The nanobody covered a patch of a Secundilactobacillus methylated-DNA--[protein]-cysteine S-methyltransferase made up of one face of a helix, the lysine-rich loop after it and the edge of an earlier loop. All structures and binding outcomes here were predicted by computer, not measured.

Target: MTTYYQTQLPVNGQLTWLAGTATELVFVGTPGNIADTPVSFLPKITFVEGVPPILTETAAALTAYFNGQTKKLRCPVTFVTGTVLQRQVWQYLLTSVQYGTRLTYSQLAEKIGKPKAIRAVATAVAKNPLLFVLPCHRVVRKDGSVGEYRGGIALKQHLLNIEQQNS

Starting nanobody: QVQLVESGGGLVQPGGSLRLSCAASGRTFSKIIMNWVRQPPGKGLEWVSGIGSDGLVETYADSVEGRFTIIRDNDKKMVYLQMTSLKTEDTAVYYCAKGPFGLPPGEYDYEGQGTQVTVSS

Folding the sequences together gives this model.
């Protein structure tokens, strides 16, 4: 039986929902958005309140990321939702899209071997369960506009700006 | 209380590999986030990598990402930095240090003498 923990922790000074097991991260919410909860996004999972070290240490590493102090965060993740296509998108972003880089939705679709599935790829990007850890903010439209993001367009633009400034 | 001893440095050619070791003492090692920080010749301290208390969360500076791997063994009270594809700009004294993710490099707790890595042809 797998126990899923959830808690609110500050990320760059804003309360953020995080969730995971003792060993794998499953959810990172929008900082400052108390309604972006693990259960609202993952309604089939039962969460208990708890703060295993992976959650506190991820929150601290994300705060360092927001401040430009660390550019790569690695931690074990598991996908508890998503279609096969969505998980392929998320896995690619987790392993293959570096800080300060950008790619288009069509390039991402091509990289995962699904070049005709651009709309489904865009949905996967918008449905990112682990904000920042899966760098969906780095996926943009061909004309440079930012497209959909679960944390909102303003946050996506902010992340792209801080990564550009610190590259 | 944790005391730290770095070792494993040396002279290596560009493209080579080294593994640095940090031996810790004390009973609280498994509760502490550990970091590698380096000081290149004539320059200030530069944070390199950090690893969470249970070894699950790893962080890396952009300059070393993909080339360096931080590893910890809580049973042996060891932290390692596996370095590959070394470049001349990696030349520095390397320290392991205690502290949370995201501190300015000079604010970490240093307890050792460091270990010299020299990358030159």

Numbering runs sequentially along each chain, not by an antibody scheme. At the start, binder I33, V57 and F101 packed around target E57 on the helix, and binder S53 hydrogen-bonded to it. Binder E58 and Y60 paired backbone to backbone with target loop residues R74 and K72.

## Candidate 1: I33M/E58I

With I33M/E58I, predicted affinity rose. Methionine kept the contact with target E57 and also reached A60. Binder I58 retained the backbone bond to target R74 and added packing against it. Elsewhere, binder T59 met target A61, while binder L56 left target I54 and binder Y60 lost its bond to target K72. The changes entered the working design together, their contributions unseparated.

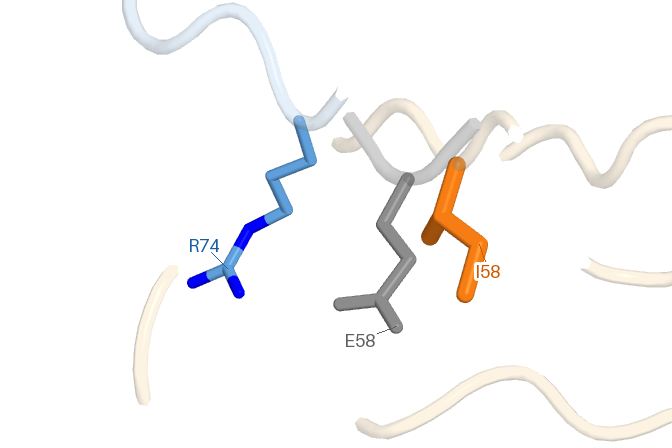
E58I beside target R74, with the old side chain gray, the new one orange and the target blue. Each close-up shows one of several predicted models, with close polar atoms joined by dashes; the text counts only contacts that most of the models share.

## Candidate 2: V57N

V57N made predicted affinity fall steeply. Valine had rested against target E57, whereas the asparagine variant could not be placed reliably. A polar amide probably suited this packing position poorly, and valine stayed.

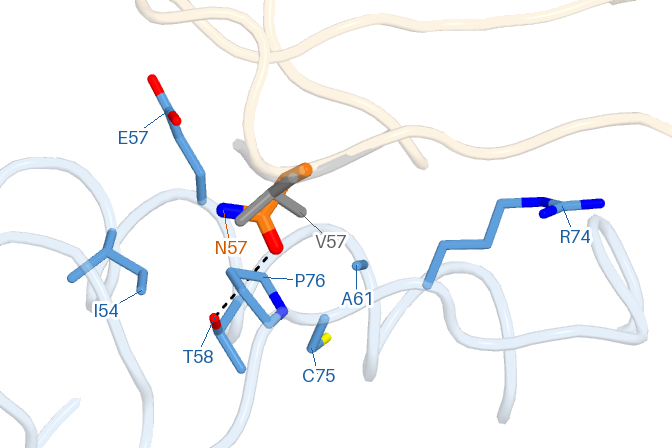
V57N among target I54, E57 and C75.

## Candidate 3: I32L

Predicted affinity rose with I32L, which was carried forward. Neither side chain touched the target consistently, so the contacts did not explain the gain.

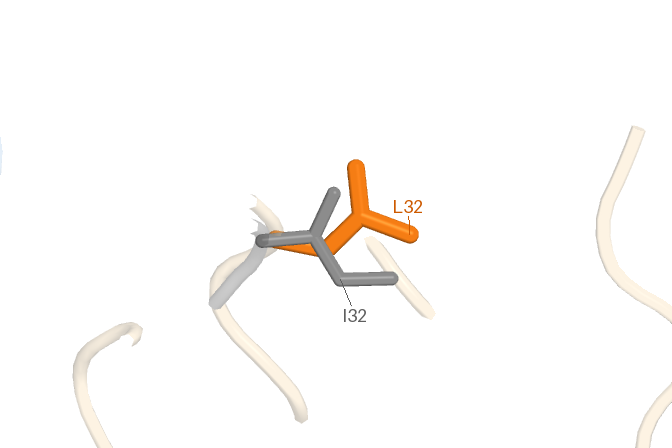
I32L, with no target residue near enough to draw.

## Candidate 4: V57I

V57I left predicted affinity about level. The extra carbon extended packing from target E57 to I54 and C75, and binder G102 gained a backbone bond to target N67. However, binder I58 lost its hold on target R74, as did binder L56 on target P76. Gains and losses may have cancelled, and the change was not kept.

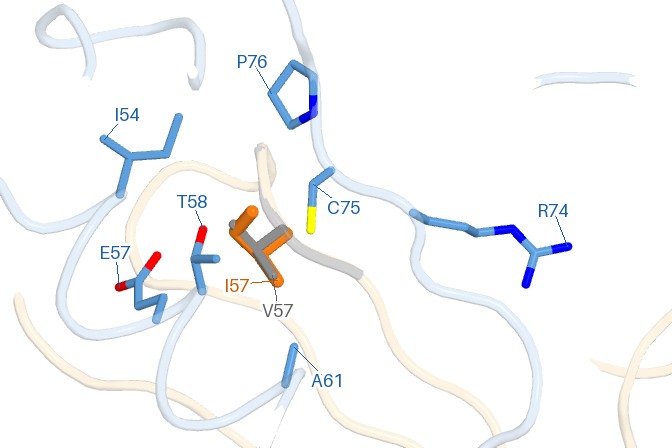
V57I facing target I54, E57 and C75.

## Candidate 5: M34I

After M34I, predicted affinity fell, so methionine remained. Neither residue had a lasting target contact, and the easing of a like-charge approach between binder D54 and target E57 did not explain a loss. Branching may have disturbed the nanobody's own core.

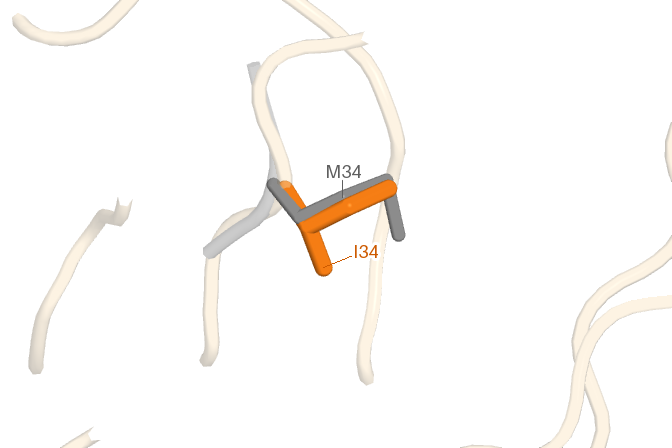
M34I, with no target residue in drawing range.

## Candidate 6: D54T/G55S/V57I

D54T/G55S/V57I brought a rise in predicted affinity and became the working design. Threonine removed the negative charge near target E57, though neither it nor binder S55 made steady contact. Binder I57 again reached target I54 and C75, binder G102 bonded to target N67, and binder I58 loosened from target R74. Since V57I alone had been neutral, relief of repulsion was a plausible cause, but G55S or the combination could also have mattered.

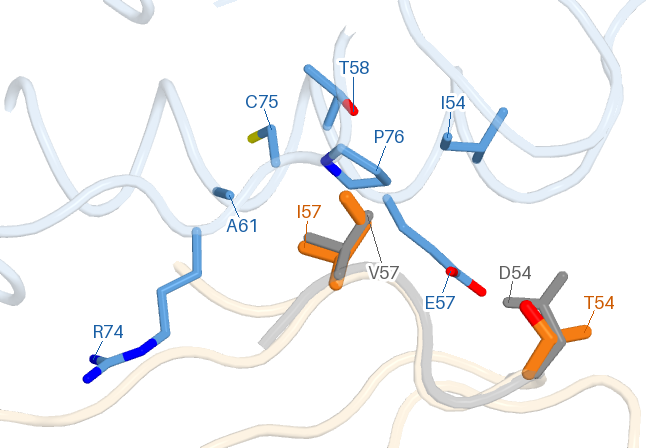
V57I and D54T with target I54, E57 and C75.

## Candidate 7: M33V/I58V

Predicted affinity fell sharply with M33V/I58V, and the pair was dropped. Binder V33 touched target E57 but no longer A60. Although binder V58 restored the backbone bond to target R74, binder T59 lost target A61 and binder G102 lost target N67. Shorter reach at position 33 was a possible cause, though not isolated here.

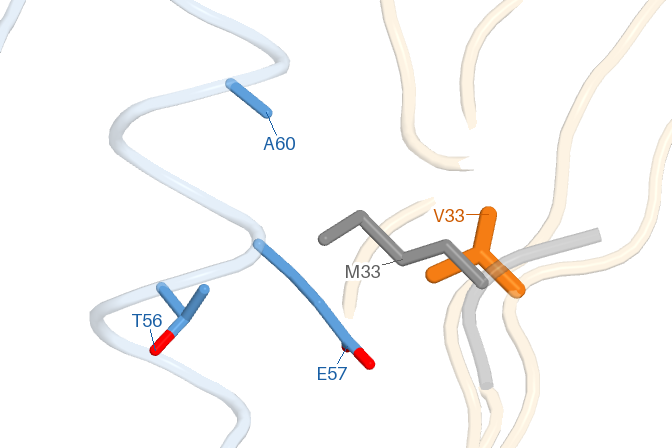
M33V near target T56, E57 and A60.

## Candidate 8: I57T/I58W/G102N

I57T/I58W/G102N produced a large fall in predicted affinity and was discarded. Binder I57 had packed on the helix, I58 had grazed target R74, and the binder's G102 backbone had bonded to target N67 and Q69. No dependable complex emerged afterward, and no single change could be blamed.

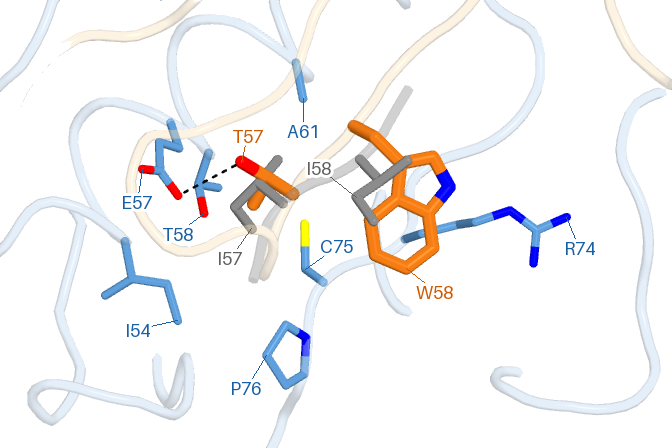
I57T and I58W with target I54, E57, R74 and C75.

## Candidate 9: G52N

With G52N, predicted affinity fell far below that of the working design. Glycine had only brushed target E57, yet asparagine left the binding geometry uncertain. The site may have lacked room for a side chain or needed glycine's backbone freedom, and glycine stayed.

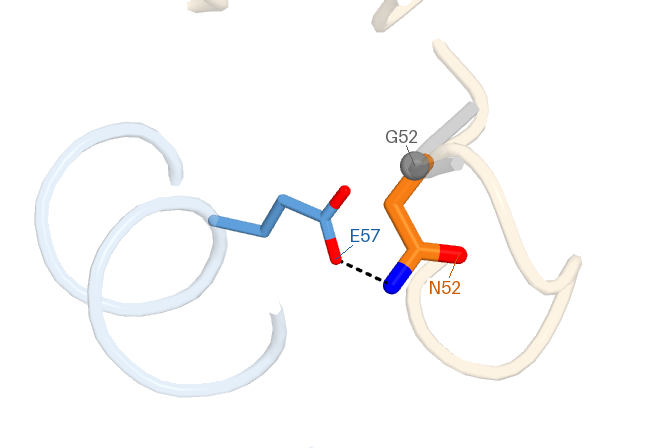
G52N next to target E57.

## Candidate 10: I57V/F101P

Predicted affinity fell with I57V/F101P, and neither change was retained. Valine gave up target I54 and C75. Proline touched only target A60, where phenylalanine had also covered E57 and A61. Backbone bonds to target N67 and Q69 disappeared too, and new contacts with target T70 and R74 apparently did not compensate.

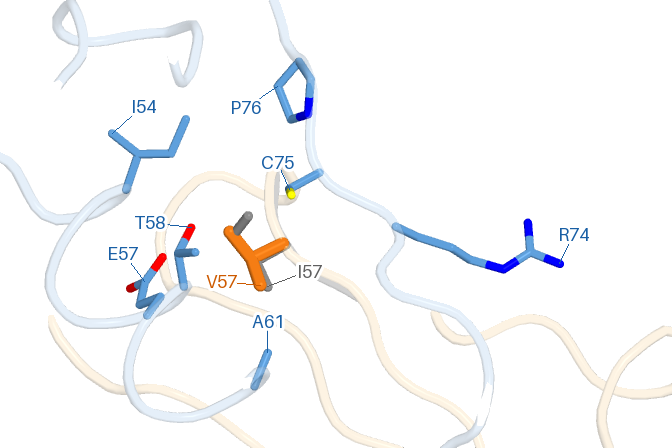
I57V beside target I54, E57 and C75.

## Candidate 11: I58Q

I58Q left predicted affinity essentially unchanged and was not adopted. Glutamine, like isoleucine, only skimmed target R74, while binder I57 traded target I54 for T58. Position 58 seemed tolerant, perhaps because its side chain did little at this interface.

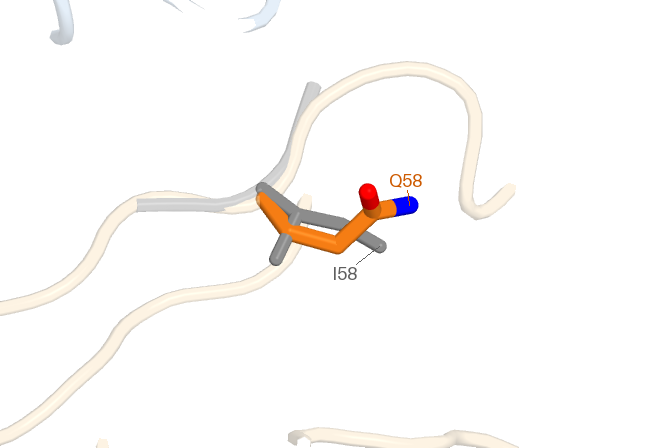
I58Q, with no target residue close enough to show.

## Candidate 12: G52H

G52H caused a steep fall in predicted affinity and was set aside. Replacing the glycine at the edge of target E57 with a ring gave no trustworthy binding arrangement. Together with G52N, this suggested that added bulk here was costly.

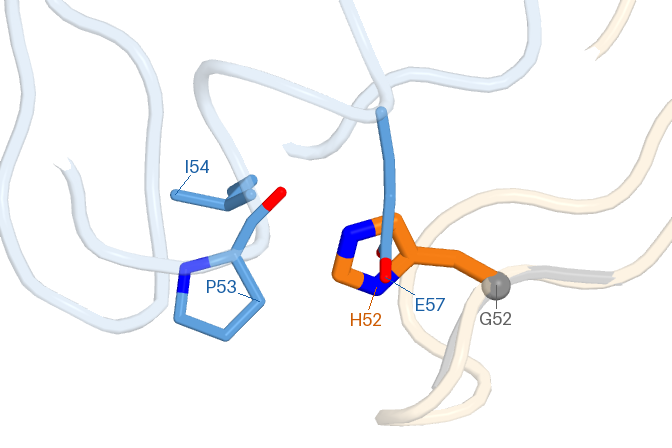
G52H laid onto the working design's pose, near target P53, I54 and E57.

## Candidate 13: M33W/G102R

Under M33W/G102R, predicted affinity fell heavily, so the working design stood. Methionine had lain against target E57 and A60, and glycine had bonded to target N67 and Q69. The variant had no convincing placement, and either large side chain could have crowded the helix.

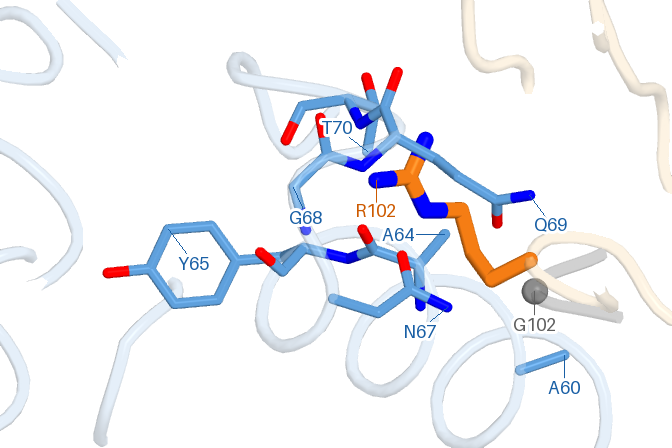
G102R laid onto the working design's pose, near target A64, N67 and Q69.

## Candidate 14: I57Y

Predicted affinity fell a long way with I57Y, and isoleucine was kept. Tyrosine held target E57 and C75, lost I54, added T58 and A61, and hydrogen-bonded to T58. Meanwhile, binder T59 lost target A61 and binder Y60 lost target R74. The ring probably won its contacts by displacing its neighbors.

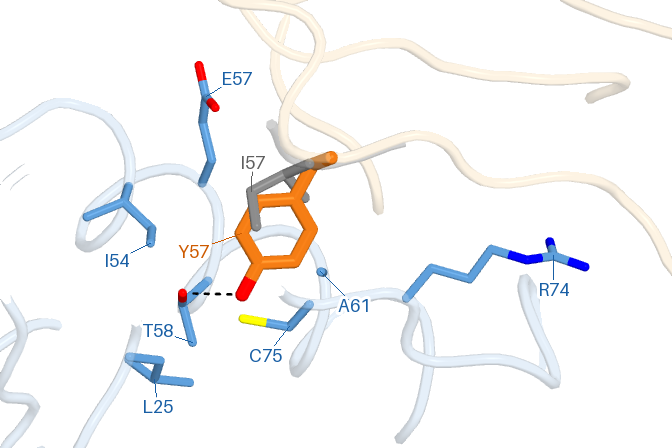
I57Y among target I54, E57, T58, A61 and C75.

## Candidate 15: T59R/P105L

T59R/P105L led to a sharp fall in predicted affinity and went no further. Arginine spread beyond threonine's contact with target A61 to T70, L73 and R74, while leucine lost proline's faint touch on target Q69. Backbone bonds from binder Y60 to target T70 and binder L103 to target Q69 vanished, suggesting a poorer fit along the loop.

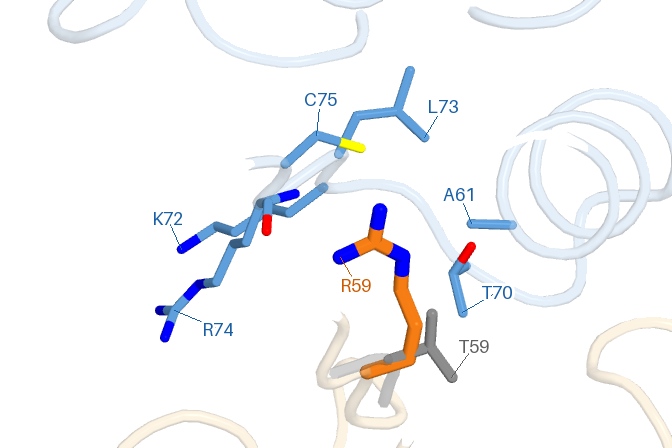
T59R with target A61, T70, L73 and R74.

## Candidate 16: M33I

The reversion M33I made predicted affinity fall greatly, and methionine stayed. Isoleucine, like valine earlier, met target E57 but missed A60. Again binder T59 left target A61 and binder G102 lost target N67. This single change supported the inference that methionine's long, unbranched chain helped seat the binder on the helix.

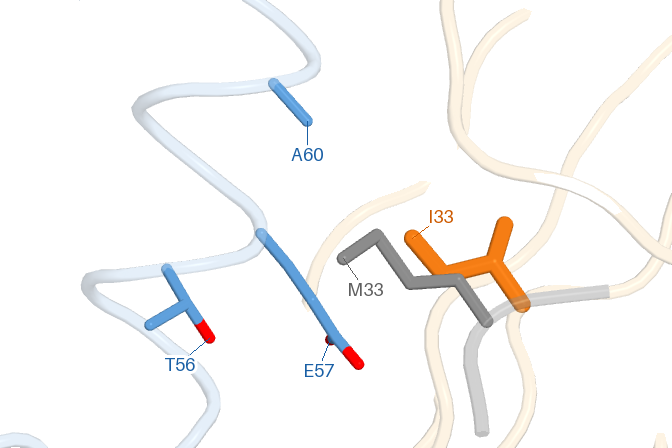
M33I beside target T56, E57 and A60.

## Candidate 17: T59F/G102I

With T59F/G102I came a large fall in predicted affinity, and the pair was rejected. Phenylalanine kept target A61 and added T70. Isoleucine packed on target A60, T63 and A64 but forfeited glycine's bonds to N67 and Q69. Binder M33 also lost target A60, and binder Y60 its bond to target T70. Extra nonpolar contact seemed a poor exchange for these.

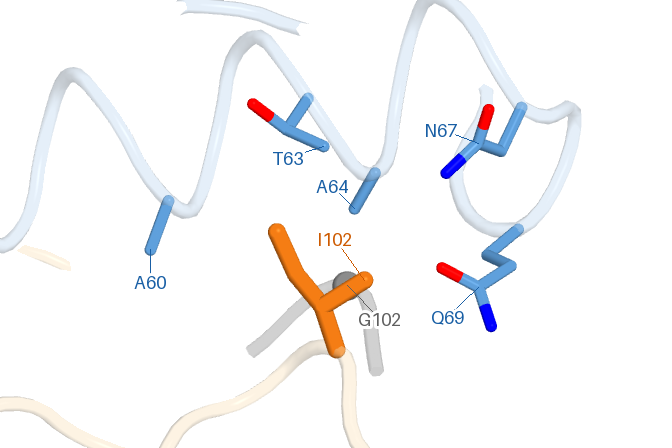
G102I near target A60, T63, A64, N67 and Q69.

## Candidate 18: I57Y/F101L

Predicted affinity fell steeply with I57Y/F101L, which was not kept. Isoleucine and phenylalanine had both packed against target E57, but their replacements yielded no reliable complex. Because I57Y alone had been very costly, leucine's effect remained unknown.

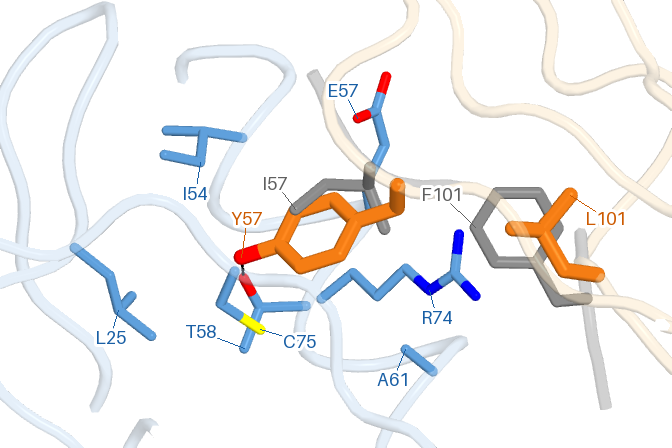
I57Y and F101L with target I54, E57, A61 and C75.

## What the target favored

Candidate 6 was the best design overall, with predicted affinity far above the start. It carried I32L/I33M/D54T/G55S/V57I/E58I.

Final nanobody: QVQLVESGGGLVQPGGSLRLSCAASGRTFSKLMMNWVRQPPGKGLEWVSGIGSTSLIITYADSVEGRFTIIRDNDKKMVYLQMTSLKTEDTAVYYCAKGPFGLPPGEYDYEGQGTQVTVSS

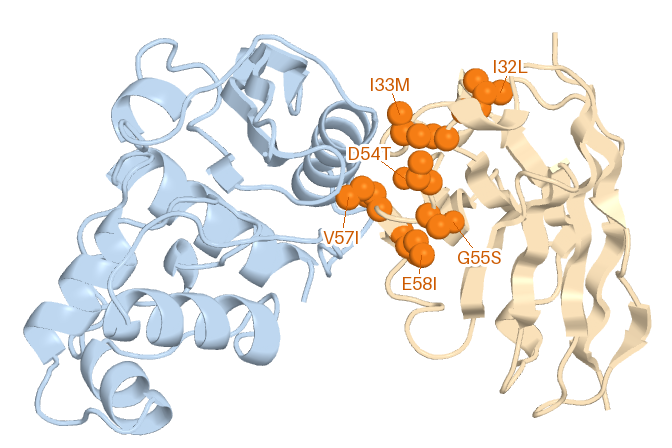
The final complex, with the target pale blue, the binder pale orange and side chains that differ from the start as orange spheres.

The predictions favored closely fitted nonpolar side chains on the helix: flexible binder M33 over target E57 and A60, a medium aliphatic residue at binder 57, and probably aromatic binder F101 over target E57, A60 and A61. Small binder S53 bonded to target E57, and binder T59 fitted against target A61. Farther along, the backbones of binder Y60, G102 and L103 bonded to target N67, Q69 or T70, while acidic binder D62 and E65 formed salt bridges with target K71 and R74.

Within the binder, the predictions also favored L32, M34, G52 and, less certainly, G102 and an uncharged position 54, while position 58 accepted isoleucine or glutamine. They disfavored short branched residues at 33, asparagine or tyrosine at 57, bulk at 52, and every combination tried that enlarged 59 or 102.